Interviewer: The target is a phage head-tail connector protein from Peptoniphilus.

Its sequence is: MDQVLKLVKNQLGITINNRDDYILAIIKGTLKELEKIQGIKLNVDNPDHLLFIVDLVAWRYESKGEDKAMPERLYWRLRNLMVGGKDGHI

The starting design, a 67-residue minibinder, is: GRRERMAFFLQKQIEASQYAVKMARRIIRVLAGDEAAKELREKFRELIERDKRDIEIYEALLARLAQ

The two are predicted to dock like this:
């Protein structure tokens, strides 16, 4: 979890700790949502999964409260992860 | 039709793979010097090589659809 937080903060350009609890909440909520609703069990030791989590969480942080469509890159990556639960790269 | 949907799919896969390579390179830089992350960095290097090969495959398929 600390590794995911570090990578998300770097993606967002955040260098201080005042948002850590909020970002952690987004990370945890995103992982639960993907498991419960999409049936996707993500493993942060899998680089394709980790990359997707970092990208998605950073997008959610920046989009908070706005009615924005998910970027197409995230949509297609999610679809690729859902196809048969392939390990390795998409 | 079906040909146009396939071309759209391939273009989106290329774009997603290009972005993934960019992100993976950034992640490797962030993890540089972290001995605990050595295996993860190697996994991201492998991801980069696979996505680059995928881009080549998708571009070749896209070129064939244009014929």
């Amino acid at each position: 979890m600390d590794q995911v937080l570090k990578l998300v903060k770097n993606q967002l350009g955040i260098t201080i700790n005042n948002r850590d609890d909020y970002i952690l909440a987004i990370i945890k909520g995103t992982l639960k949502e993907l498991e419960k609703i999409q049936g996707i069990k993500l493993n942060v030791d899998n680089p394709d999964h980790l990359l997707f989590i970092v990208d998605l969480v950073a997008w959610r942080y920046e989009s908070k409260g706005e009615d924005k469509a998910m970027p197409e890159r995230l949509y297609w990556r999610l679809r690729n992860l859902m196809v048969g639960g392939k390990d390795g790269h998409i | 039709g079906r040909r146009e949907r396939m071309a759209f799919f391939l273009q989106k896969q290329i774009e997603a793979s290009q972005y993934a390579v960019k992100m993976a390179r950034r992640i490797i830089r962030v993890l540089a010097g972290d001995e605990a992350a050595k295996e993860l960095r190697e996994k991201f290097r492998e991801l980069i090589e696979r996505d680059k090969r995928d881009i080549e495959i998708y571009e070749a398929l896209l070129a064939r659809l244009a014929q």

Where does it sit?

Designer: Its two helices cover a mostly helical site, including the target's nonpolar Leu7, Pro47, Leu50, Leu51 and Val54 and a more polar stretch around Trp76 and Arg77. The structures and binding effects, however plausible, are computed rather than measured.

Interviewer: Each mutant is compared with the parent, the best binder so far. Take R26H/D51S. Binder Arg26 grazes target Asn10 and Gln11, while Asp51 forms a salt bridge with target Arg77.

Designer: The modelled interaction gets weaker, so the parent stays. His26 hydrogen-bonds to target Asn10, but Ser51 has no stable partner. Either swap could be responsible.

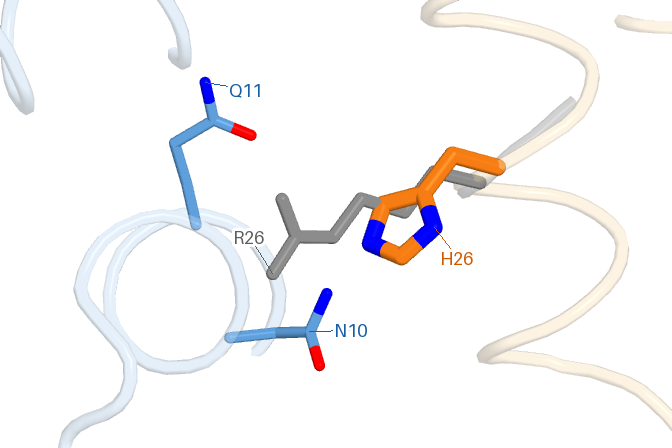
R26H beside target Asn10 and Gln11, with the old side chain gray, the new one orange and target residues blue. Throughout, dashed lines are the polar contacts of just the one model drawn; a bond that most other predictions lack is treated as absent in the text.

Interviewer: What about A24I/L47W? Binder Ala24 brushes target Leu51, and Leu47 rests against target Pro47, Asp48 and Leu51.

Designer: That mutant comes out far behind in the prediction, with no reliable placement on the target. Both swaps add bulk near target Leu51, so crowding is plausible.

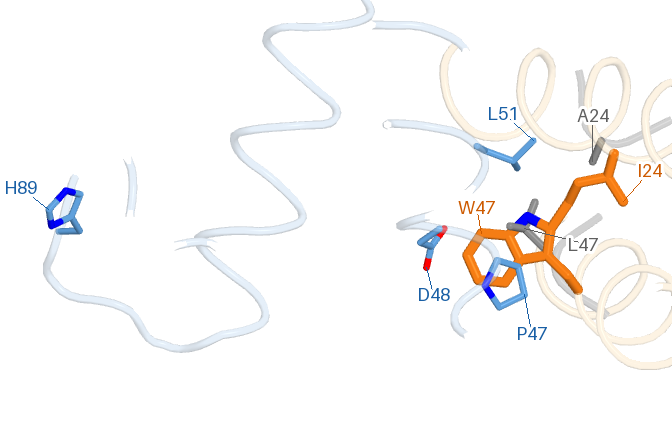
L47W and A24I with target Pro47, Asp48, Leu51 and His89.

Interviewer: In Y19W/Y58R, binder Tyr19 starts out hydrogen-bonded to target Gln11 and lying against target Arg73. Binder Tyr58 has no lasting contact.

Designer: The modelled interface is essentially unchanged, and neither swap is kept. Trp19 lies against target Arg73 and Asp55, hydrogen-bonding to the latter, and binder Arg58 stays unengaged. One aromatic donor may simply replace another.

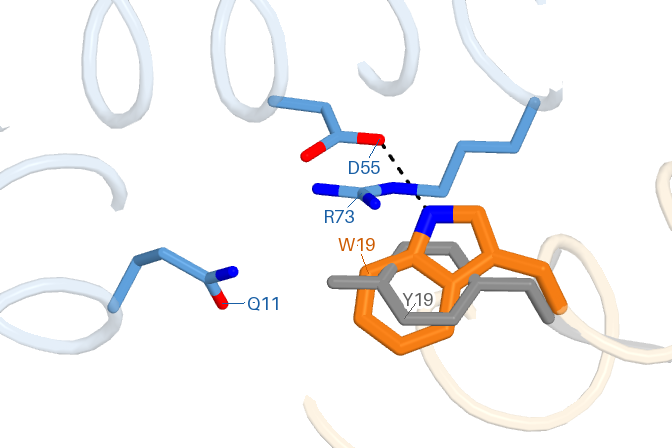
Y19W with target Gln11, Asp55 and Arg73.

Interviewer: F9M/D51S changes binder Phe9, which leans on target Trp76, and Asp51, the partner of target Arg77.

Designer: It comes out level in the prediction, and the parent stays. Met9 still covers target Trp76, while Ser51 gives up the salt bridge. That bridge seems dispensable, which casts suspicion on R26H earlier, though neither mutant isolates a swap.

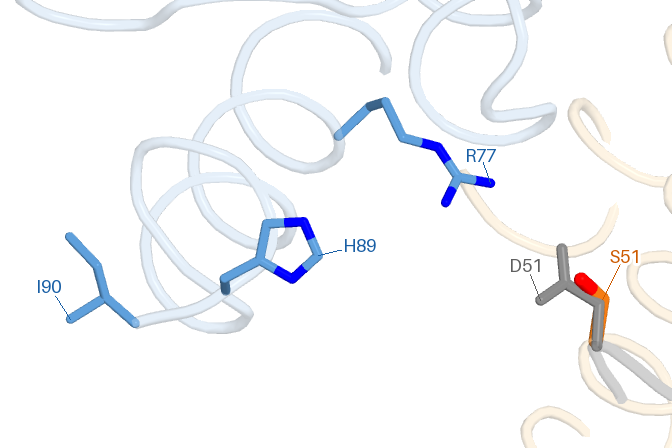
D51S with target Arg77, His89 and Ile90.

Interviewer: And Y19N/L47M? Binder Tyr19 meets target Gln11 and Arg73, and Leu47 meets target Pro47, Asp48 and Leu51.

Designer: The modelled interface improves, and this becomes the parent. Met47 keeps the same partners, while Asn19 only skims target Asp55 and Arg73. Flexible methionine may fit more comfortably, but the contacts don't explain the gain.

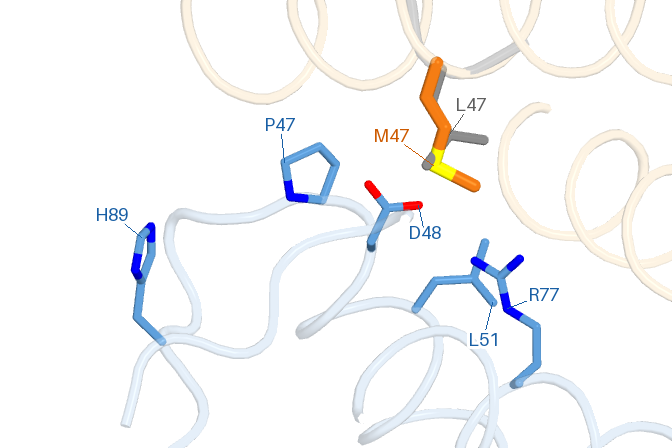
L47M with target Pro47, Asp48 and Leu51.

Interviewer: Consider A20W/R50N. Binder Ala20 lightly touches target Leu51 and Arg77. Arg50 forms a salt bridge with target Asp48 and lies against the like-charged target Lys86.

Designer: The pair is computed to be highly unfavorable, and no trustworthy pose emerges. Tryptophan may not fit in alanine's space, and asparagine removes the charge the bridge needs.

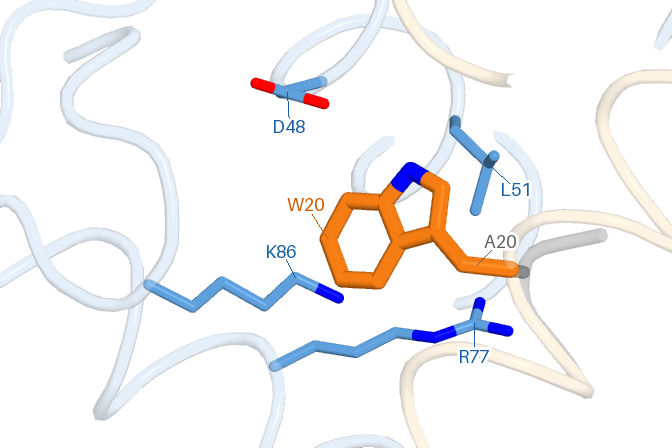
A20W with target Asp48, Leu51, Arg77 and Lys86.

Interviewer: How about M23F/K43R? Binder Met23 sits against target Leu51 and Asp55. Lys43 hydrogen-bonds to the backbone of target Asp45 and touches target Pro47.

Designer: The modelled interaction gets much weaker. Yet Arg43 keeps lysine's contacts, and Phe23 reaches target Gln11 and Val54 as well as the old partners. The contacts leave this unexplained, although a rigid ring might strain the fit.

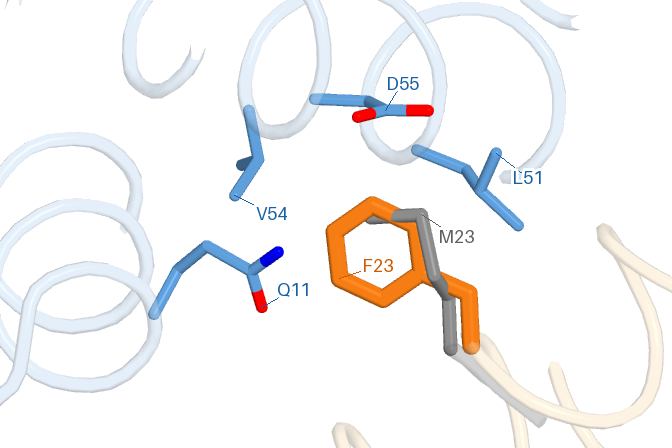
M23F with target Gln11, Leu51, Val54 and Asp55.

Interviewer: A16N/D54Y alters binder Ala16, just within reach of target Arg77, and Asp54, which grazes target Lys86.

Designer: This mutant comes out ahead in the prediction, and both swaps carry forward. Asn16 hydrogen-bonds to target Arg77, while Tyr54 bonds to target Asp87 and rests on target His89. Together these presumably outweigh the contacts that binder Arg50 and Asp51 lose with target Lys86.

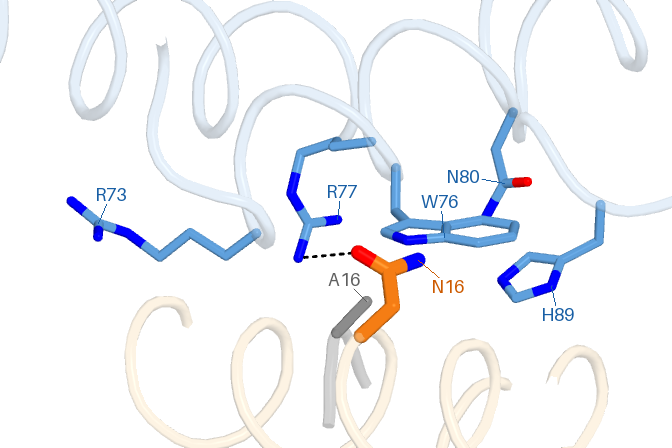
A16N with target Trp76, Arg77 and Asn80.

Interviewer: A24V/Y54Q replaces that tyrosine, beside target Asp87 and His89, and binder Ala24, at the edge of target Leu51.

Designer: The modelled interface deteriorates sharply. Gln54 holds no steady contact, and Val24 presses on target Leu51 while binder Phe44 loses it. The missing ring, crowding by valine, or both could be at fault.

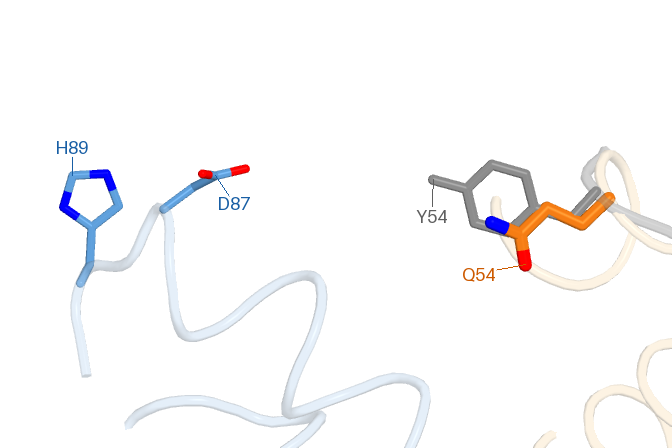
Y54Q with target Asp87 and His89.

Interviewer: What of N16E/A20T? Binder Asn16 hydrogen-bonds to target Arg77, and Ala20 brushes target Leu51 and Arg77.

Designer: It is computed to be unfavorable despite added contacts. Glu16 hydrogen-bonds to target Trp76 and Asn80, Thr20 touches target Leu51 and bonds to target Arg77, and binder Gln13 gains target Trp76. Perhaps stripping water from these polar groups costs more than the bonds repay.

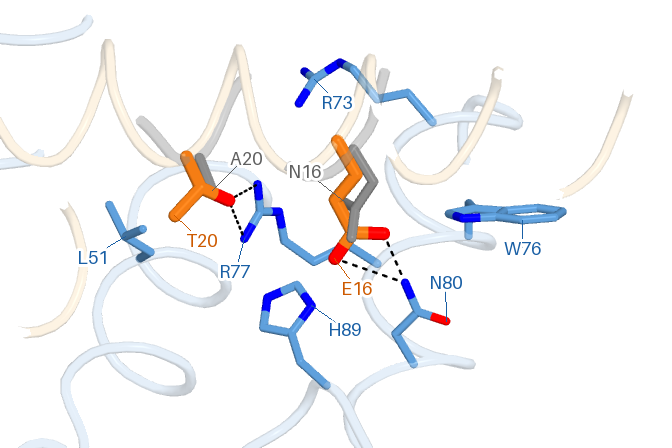
N16E and A20T with target Leu51, Trp76, Arg77 and Asn80.

Interviewer: Take N19Y/D34E. In this parent, binder Asn19 hydrogen-bonds to target Arg77, and Asp34, in the binder's loop, forms a salt bridge with target Lys6.

Designer: The modelled interaction holds about steady, so the parent remains. Glu34 preserves the bridge, and Tyr19 bonds to target Asp55 and lies along target Arg73. It looks like an even trade.

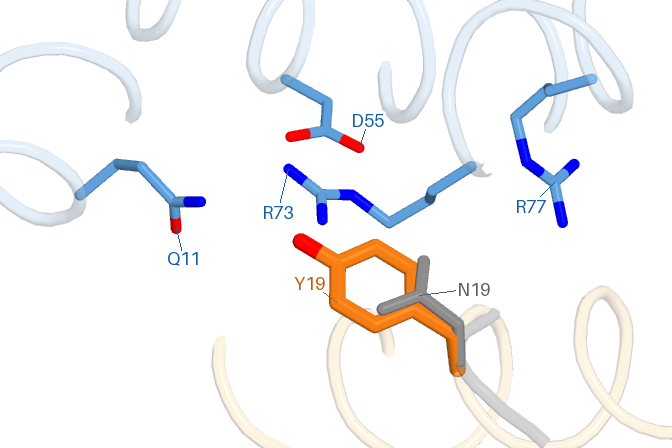
N19Y with target Asp55, Arg73 and Arg77.

Interviewer: And I27Y/Y54D? Binder Ile27 contacts target Leu7, while Tyr54 engages target Asp87 and His89.

Designer: The prediction is roughly a tie, and the parent is kept. Tyr27 spans target Leu7, Leu51 and Val54 and hydrogen-bonds to target Gln11, but Asp54 has no stable partner. A gain at one position may cancel a loss at the other.

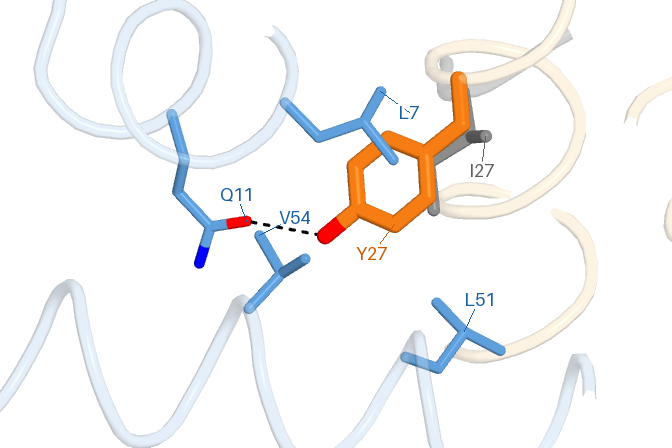
I27Y with target Leu7, Gln11, Leu51 and Val54.

Interviewer: A20S/Y54D changes the same tyrosine along with binder Ala20, which skims target Leu51 and Arg77.

Designer: Here the modelled interaction gets weaker. Ser20 touches as lightly as alanine, and Asp54 hardly reaches target Asp87 and His89. Trading a ring for a negative charge near an aspartate probably hurts, though serine may contribute.

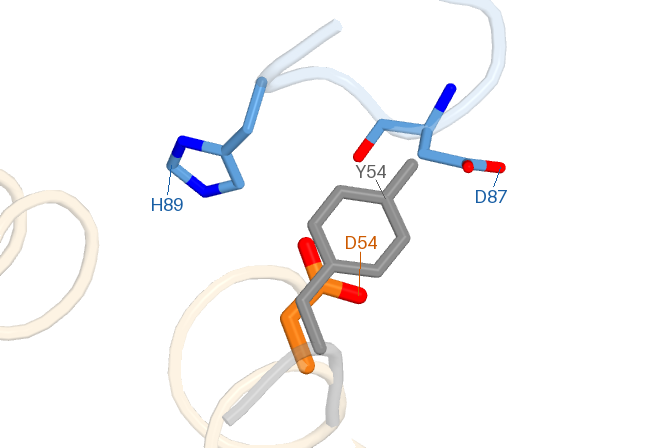
Y54D with target Asp87 and His89.

Interviewer: What happens with F8Y/N19Y? Binder Phe8 now only grazes target Glu72 and Trp76, and Asn19 bonds to target Arg77.

Designer: The pair is computed to be about neutral and isn't kept. Tyr8 hydrogen-bonds to target Glu72 and leans on target Trp76, while Tyr19 again finds target Asp55 and Arg73. Such bonds may offer little over those with water.

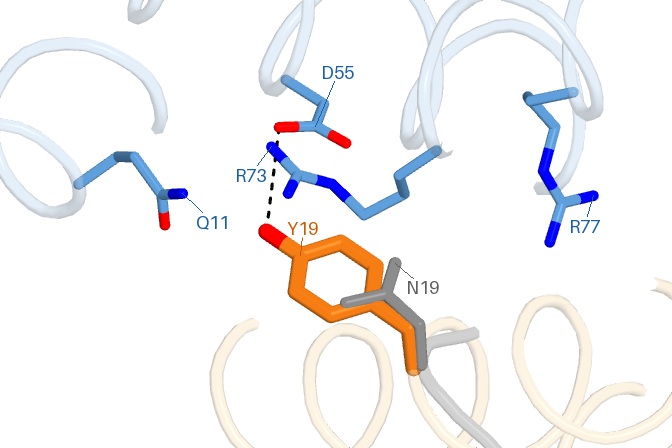
N19Y with target Gln11, Asp55, Arg73 and Arg77.

Interviewer: K43H/D51Q involves binder Lys43, which meets target Pro47 and the target's Asp45 backbone, and Asp51, now brushing target His89.

Designer: It falls far behind in the prediction, without a dependable pose. Since binder position 51 accepts serine in one earlier mutant, histidine is the likelier cause, perhaps being too short to reach that backbone.

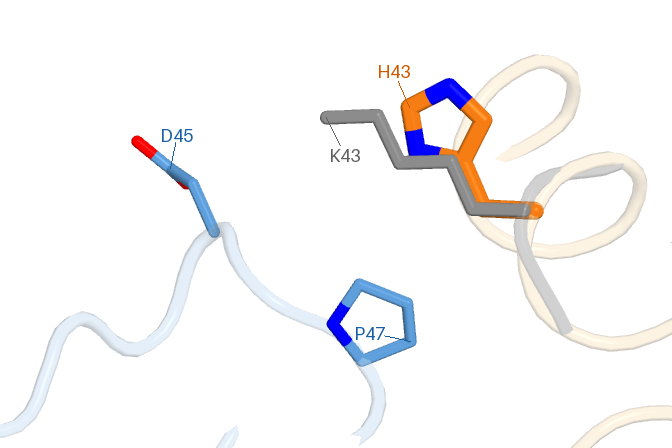
K43H with target Asp45 and Pro47.

Interviewer: How does L31Q/L40D fare? Binder Leu31 rests on target Leu7, and Leu40 on target Leu50.

Designer: The modelled interface deteriorates greatly, and the binder's placement becomes uncertain. Both swaps put polar groups against leucines, which probably spoils the hydrophobic packing.

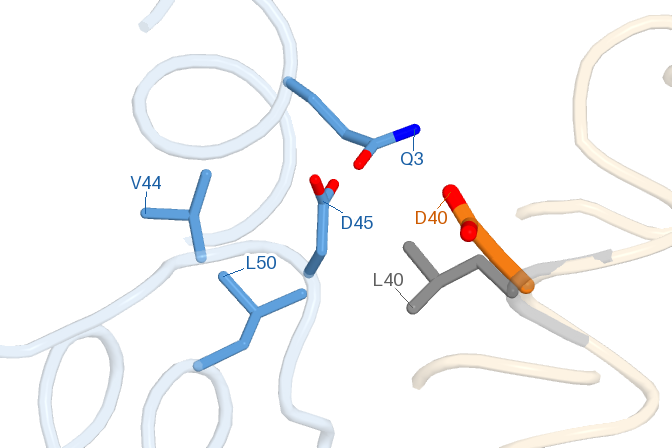
L40D, laid onto the parent's pose, with target Gln3, Val44, Asp45 and Leu50.

Interviewer: And Q13R/F44H? Binder Gln13 hydrogen-bonds to target Asn80, and Phe44 covers target Pro47, Leu50 and Leu51.

Designer: That is computed to be strongly unfavorable, with no convincing arrangement of the complex. Histidine may be too polar for that patch, and arginine could be repelled by target Arg77. Their effects can't be separated.

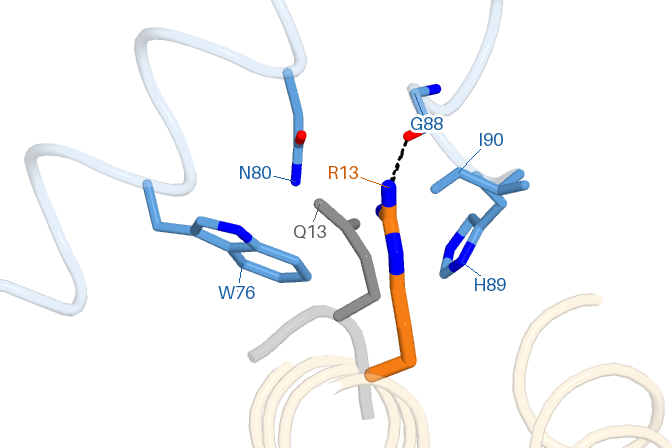
Q13R with target Trp76, Asn80 and His89.

Interviewer: Consider I27Y/V30A. Binder Ile27 touches target Leu7, and Val30 lies against target Lys6, Leu7 and Asn10.

Designer: The modelled interaction gets stronger, making this the parent. Tyr27 again covers target Leu7, Leu51 and Val54 and bonds to target Gln11, while Ala30 keeps only target Asn10. Binder Asn19 loses target Arg77, and binder Phe44 loses target Leu51. Tyrosine plausibly suits a greasy patch with a polar rim, and this time binder Tyr54 is retained, but alanine may also help by making room.

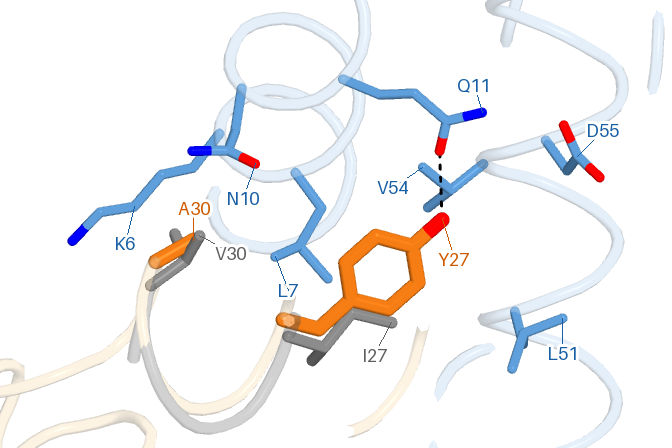
I27Y and V30A with target Leu7, Asn10, Gln11, Leu51 and Val54.

Interviewer: Which design is best overall?

Designer: The one carrying A16N/Y19N/I27Y/V30A/L47M/D54Y. It comes out far ahead of the start in the prediction, with a confidently modelled interface.

Its sequence is: GRRERMAFFLQKQIENSQNAVKMARRYIRALAGDEAAKELREKFREMIERDKRYIEIYEALLARLAQ

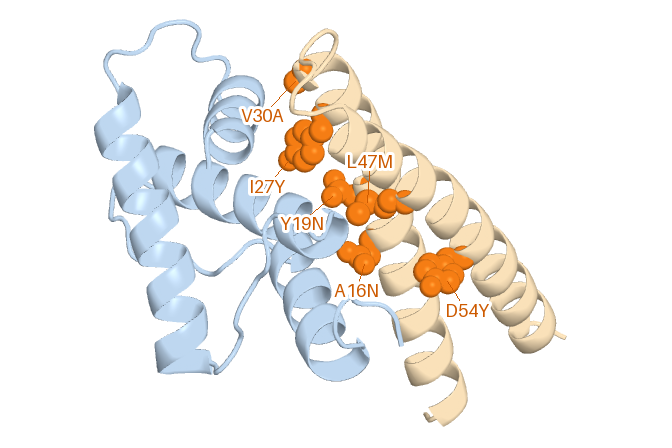
The whole complex, with the target pale blue, the binder pale orange and side chains that differ from the start as orange spheres.

Interviewer: So what does this target want from a binder?

Designer: The predictions favor a hydrophobic core of binder Met23, Tyr27, Leu31, Leu40, Phe44 and Met47 over target Leu7, Pro47, Leu50, Leu51 and Val54. Beyond it, they favor phenylalanine or methionine at binder position 9 against target Trp76, and tyrosine at 54 against target His89.

The preferred design surrounds this with polar partners: Asn16 for target Arg77, Gln13 for target Asn80, Arg26 for target Asn10 and Lys43 for the target's Asp45 backbone. Binder Lys12, Asp34 and Arg50 pair with target Glu72, Lys6 and Asp48, respectively. Binder position 19 appears tolerant.

Because the swaps come in pairs, the warnings are inferences. The predictions favor keeping alanine at binder positions 20 and 24, and avoiding phenylalanine at 23, tryptophan at 47, histidine at 43 and polar side chains at 31, 40 and 44, where the target offers a largely nonpolar surface.